# Mutating a minibinder against cysteine dioxygenase

The target was cysteine dioxygenase from a Desulfobacterales bacterium.

Target sequence: MIIRKPRTYMGHPNQEHIRIFLRELFSIPDPEKIAQKTVSFLSDHPVPLSDFPPFAPLYSRTILYRAENHYEAMAARWSKDAISVIHGHPMFAFYYLLEGELSVECFEKSGNKAVRTDTRIYKPGQYFSMLGIPDTFDNGIHRVSAKKESLSIHIYSDDAMKGQIFTI

Starting binder: MELTELERARLIAKAYGIKPSPFKITNKKKSPRELLEATFEHVGVKNTKELIEKLENGDIAPEEVESIVFILIAALEEEQ

All structures and binding effects here were computed rather than measured, and they may be mistaken.

## Mutant 1: A38H

A38, in the binder's second helix, grazed target P57. On this prediction, A38H would make binding much weaker. No reliable bound arrangement emerged, perhaps because an imidazole ring needed more room than the methyl group it replaced. The starting binder remained the working design.

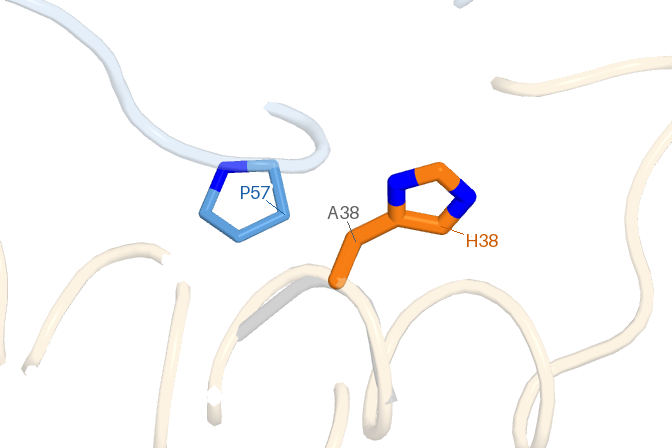
A38H overlaid on the earlier pose near target P57, with the old side chain gray, the new one orange and target residues blue. Throughout, dashed lines are the polar contacts of just the one model drawn; the description keeps to bonds found in a majority of the models.

## Mutant 2: I12L

I12, in the binder's first helix, rested against target I3. The predicted consequence of I12L was preserved binding. Leucine made the same contact, suggesting that this hydrophobic spot accepted either branching pattern. Elsewhere, binder E63 gained a backbone hydrogen bond with target R61, and binder K24 stopped packing against target V85. The mutation was not kept.

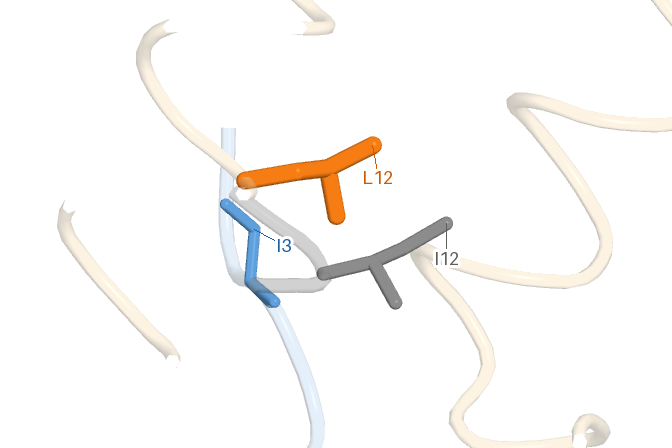
I12L beside target I3.

## Mutant 3: H42L

H42, in the binder's second helix, hydrogen-bonded to the backbone of target F55. Per the model, H42L probably lowered affinity sharply, and the mutant could not be placed with confidence. Leucine has no polar side-chain atoms, so loss of that bond was a plausible cause. Histidine stayed.

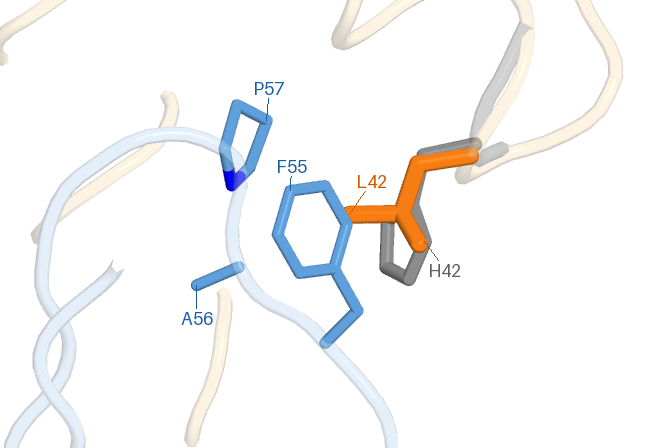
H42L overlaid on the earlier pose near target F55, A56 and P57.

## Mutant 4: E64Q

E64, in the binder's fourth helix, made only glancing contact with target P54, F55 and S60. The E64Q change was predicted to help binding, and this mutant became the working design.

Q64 hydrogen-bonded to the backbone of target P54 and lay against F55. Binder T39 and S67 also settled against F55, and binder E63 gained a backbone bond with target R61, while binder K24 and L35 lost packing on target V85 and L58, respectively. Glutamine is about the size of glutamate, but it is neutral and its amide can donate a hydrogen bond. That probably suited a patch made of backbone carbonyls and nonpolar rings.

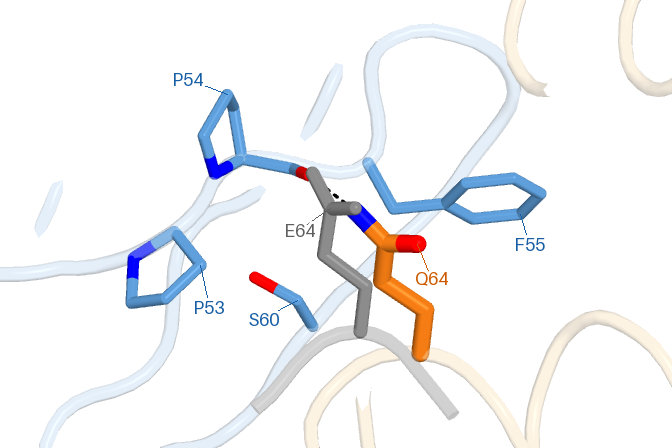
E64Q among target P53, P54, F55 and S60.

## Mutant 5: E66K

E66, also in the binder's fourth helix, formed a salt bridge with target R61. For the binder carrying E66K, the modelled association was strongly disfavored relative to the working design. No dependable complex was found. Reversing the charge likely turned attraction to the arginine into repulsion, and E66 was retained.

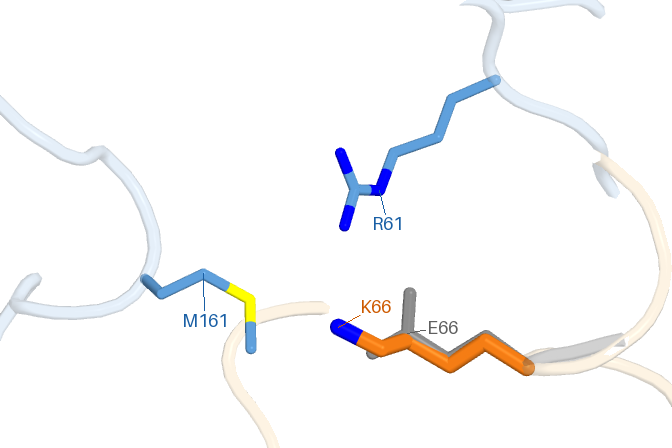
E66K overlaid on the earlier pose near target R61 and M161.

## Mutant 6: P22L

P22, in the loop before the binder's strand, nestled against target H87, M161 and G163. Predicted binding after P22L deteriorated greatly, leaving the binder's placement uncertain. Proline restricts the backbone and presents a compact surface, so leucine may have loosened the loop or crowded the site. The mutation was dropped.

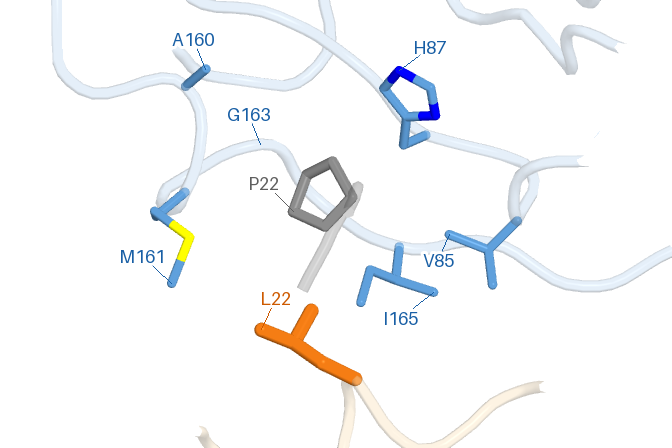
P22L overlaid on the earlier pose near target V85, H87, A160, M161, G163 and I165.

## Mutant 7: S21M

S21, in the same binder loop, leaned on target M161. On this prediction, S21M would make binding weaker, so serine stayed.

The methionine found no consistent partner. Binder F23 picked up target I165, but binder P22 lost target H87 and M161, and binder L11 lost target M1. The longer side chain seemed to have shifted the loop and disturbed its neighbor's fit.

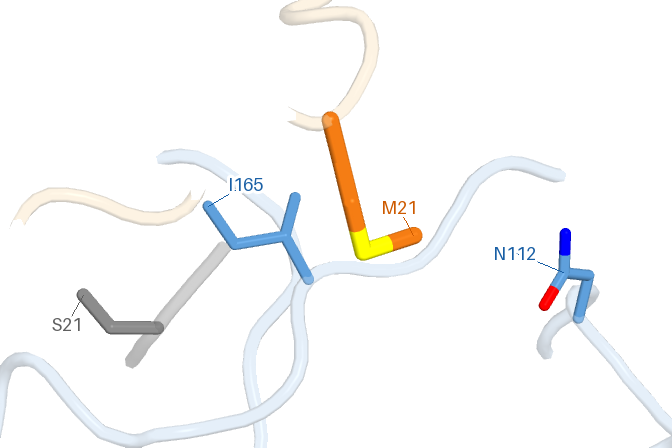
S21M near target N112 and I165, with the previous binder overlaid on the new pose.

## Mutant 8: T26Y

T26, in the binder's strand, paired backbone to backbone with target I83. The computed consequence of T26Y was greatly weakened binding, and it was set aside.

Y26 kept the pairing, and binder K24 added a backbone bond with target V85. Farther away, binder A38 and H42 lost packing on target P57 and A56, respectively, and binder E63 lost its backbone bond with target R61. The large ring may have tilted the binder, although the local contacts did not explain the drop.

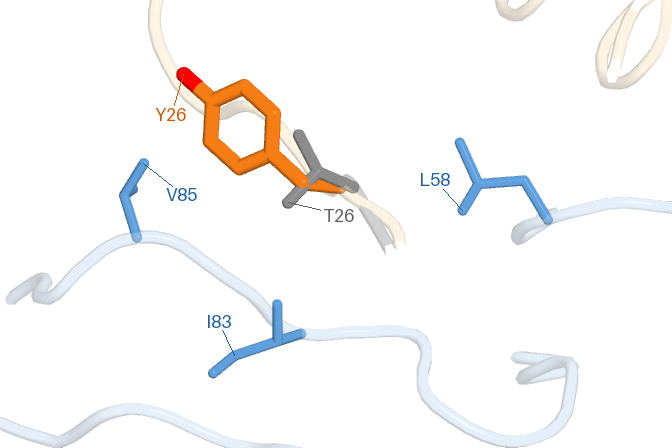
T26Y near target L58, I83 and V85.

## Mutant 9: G58Q

G58, in the loop after the binder's third helix, shared a backbone hydrogen bond with target R4. Per the model, G58Q probably cut affinity substantially, so glycine was kept.

Q58 hydrogen-bonded to the backbone of target R4 and K5 and packed against R4. However, binder E56 lost its backbone bond with R4, and binder A15 and Y16 lost their contacts with K5. Glycine may have allowed a turn or a close approach that a side chain disrupted. New contacts at a mutated position can cost others nearby.

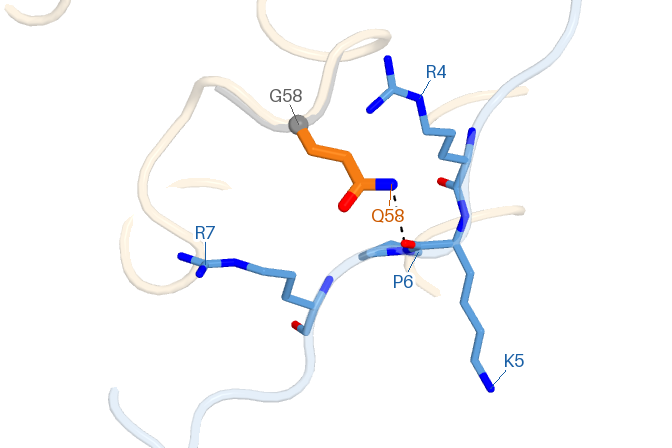
G58Q near target R4, K5, P6 and R7, with the previous binder overlaid on the new pose.

## Mutant 10: L55Y

L55, in the binder's third helix, only brushed target I3 and R4. The L55Y change was predicted to hurt binding badly, and it yielded no trustworthy complex. Such faint contacts did not account for this; tyrosine may instead have upset the binder's own packing. Leucine remained.

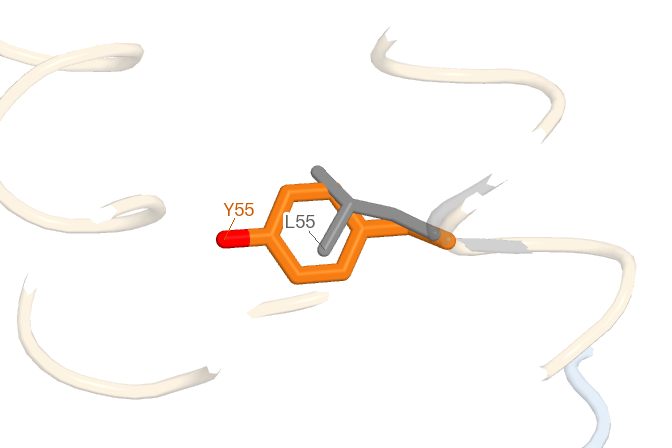
L55Y overlaid on the earlier pose, with no target residue close enough to be drawn.

## Mutant 11: A61L

A61, in the loop leading into the binder's fourth helix, had no lasting contact with the target. For the binder carrying A61L, the modelled association was favored over the working design. This mutant, which also carried E64Q, took its place.

L61 just reached target Y9 and P53. Binder L35 regained target L58, while binder A15 and Y16 lost their contacts with target K5. Leucine may have added a little hydrophobic cover at the rim, but such light contact explained the gain only in part.

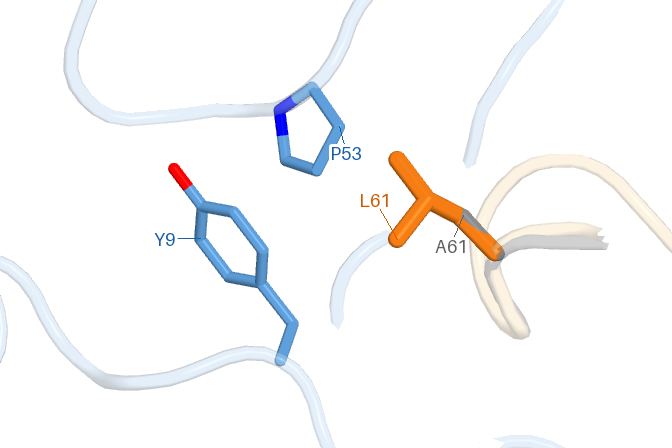
A61L beside target Y9 and P53.

## Mutant 12: S67D

S67, in the binder's fourth helix, sat against target F55 and hydrogen-bonded to the backbone of target Y59. Computed binding after S67D deteriorated severely, with no well-defined binding mode. A carboxylate would be costly to bury beside an aromatic ring, and it could not donate a hydrogen bond as the hydroxyl could. Serine was retained.

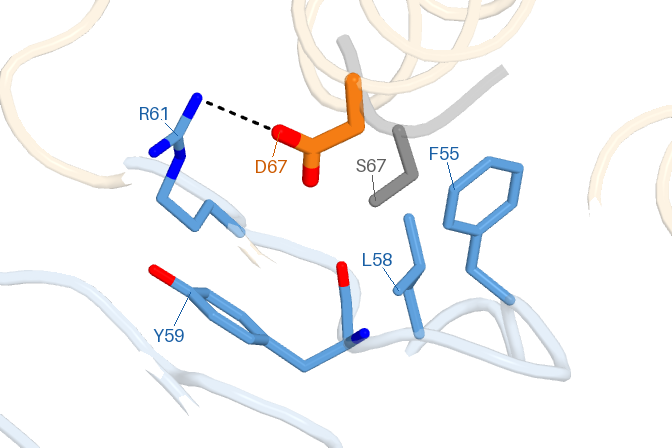
S67D among target F55, L58, Y59 and R61.

## Mutant 13: H42L

In the current working design, binder H42 lay against target F55, A56 and P57. On this prediction, H42L would make binding far weaker, again without a credible complex, and it was discarded. Histidine's contacts were now packing contacts, so the hydrogen bond proposed for mutant 3 was unlikely to be the whole story. Its flat, polar ring probably fitted this loop better than branched leucine in both backgrounds.

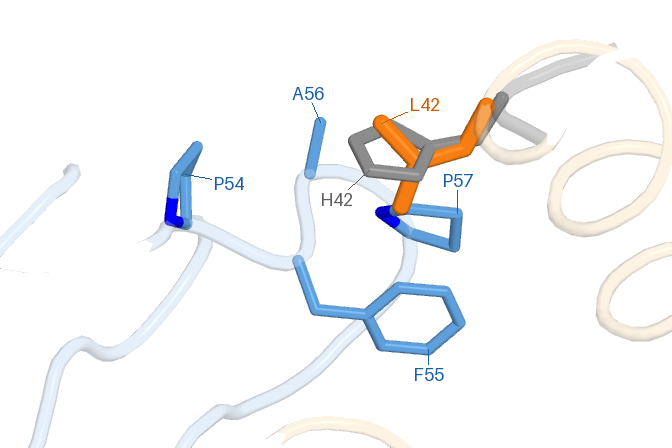
H42L overlaid on the earlier pose near target P54, F55, A56 and P57.

## Mutant 14: E63K

E63, in the binder's fourth helix, packed against target P53, R61 and T62 and shared a backbone hydrogen bond with R61. The predicted consequence of E63K was drastically weakened binding, with no position on the target that could be trusted. Lysine could in principle make the same backbone bond, so its positive charge near R61 was the likelier problem, as with E66K. Glutamate stayed.

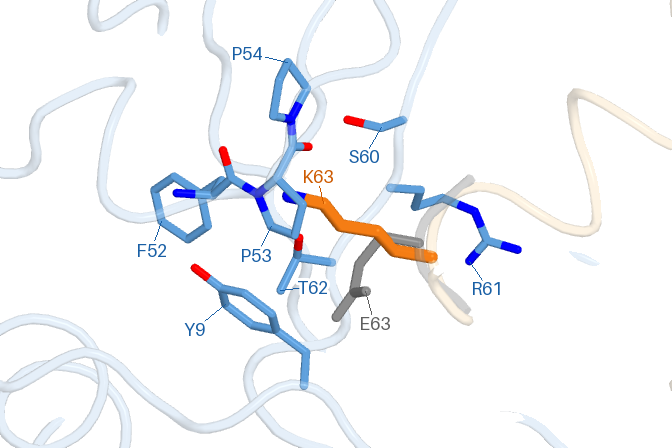
E63K overlaid on the earlier pose near target Y9, F52, P53, P54, S60, R61 and T62.

## Mutant 15: I71V

I71, farther along the binder's fourth helix, contacted target F55 and L58. Per the model, I71V probably reduced affinity by a wide margin, and it was not adopted.

V71 kept target L58 but traded F55 for P57. Binder S67 also reached P57, and binder Q64 and A15 gained hydrogen bonds to the backbone of target F55 and K5, respectively. Meanwhile, binder A38 lost P57, and binder H42 lost both A56 and P57. Removing a single carbon apparently let the target loop slide toward the fourth helix and away from the second.

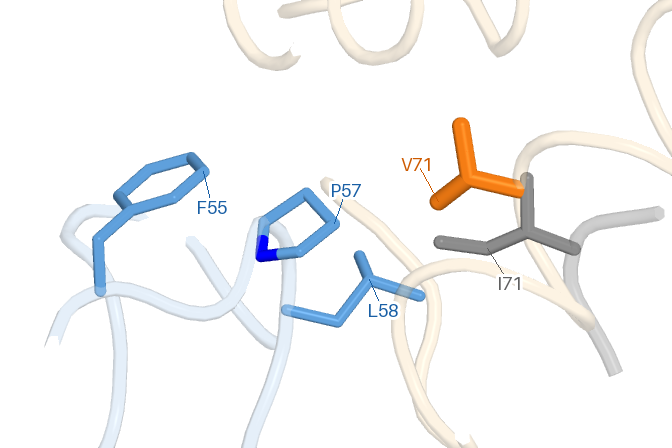
I71V beside target F55, P57 and L58.

## The final design

The best design carried E64Q + A61L. It had a confidently modelled interface and was predicted to bind far better than the starting binder.

Final binder: MELTELERARLIAKAYGIKPSPFKITNKKKSPRELLEATFEHVGVKNTKELIEKLENGDILPEQVESIVFILIAALEEEQ

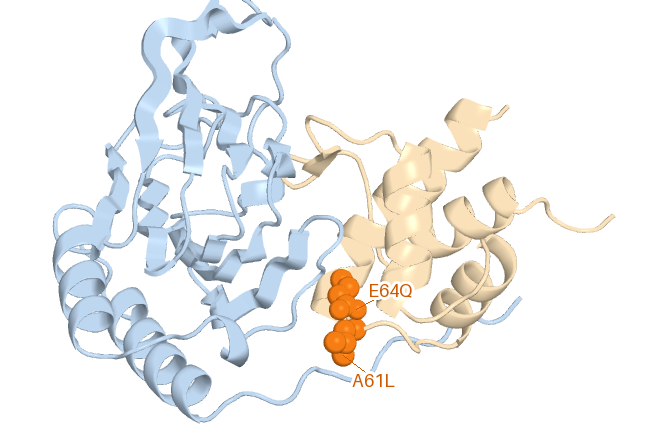
The final complex, with the target pale blue, the binder pale orange and the side chains that differ from the start as orange spheres.

## What this target wants from a binder

The predictions favored a close fit around the target loop from P53 to L58, especially F55. On the binder, that meant a small A38, the ring of H42, a neutral amide at Q64, the small hydroxyl of S67 and the full length of I71, with leucine preferred to alanine at position 61 on the rim. Next to target R61, they favored glutamate over lysine at binder positions 63 and 66.

The binder's strand and following loop formed another anchor. Binder T26 and K28 paired with the backbone of target I83 and D81, and binder I25, which was never mutated, lay against target L58, Y59, W78 and A82 to S84. Compact binder residues S21 and P22 suited the surface around target M161. Near the target's N-terminus, the predictions favored keeping binder G58 and L55, while position 12 accepted isoleucine or leucine.

The changes to avoid, on these predictions, were positive charge near target R61, negative charge beside target F55, the loss of the histidine at binder position 42, a shorter side chain at 71, and extra bulk at 21, 22, 26, 38, 55 or 58.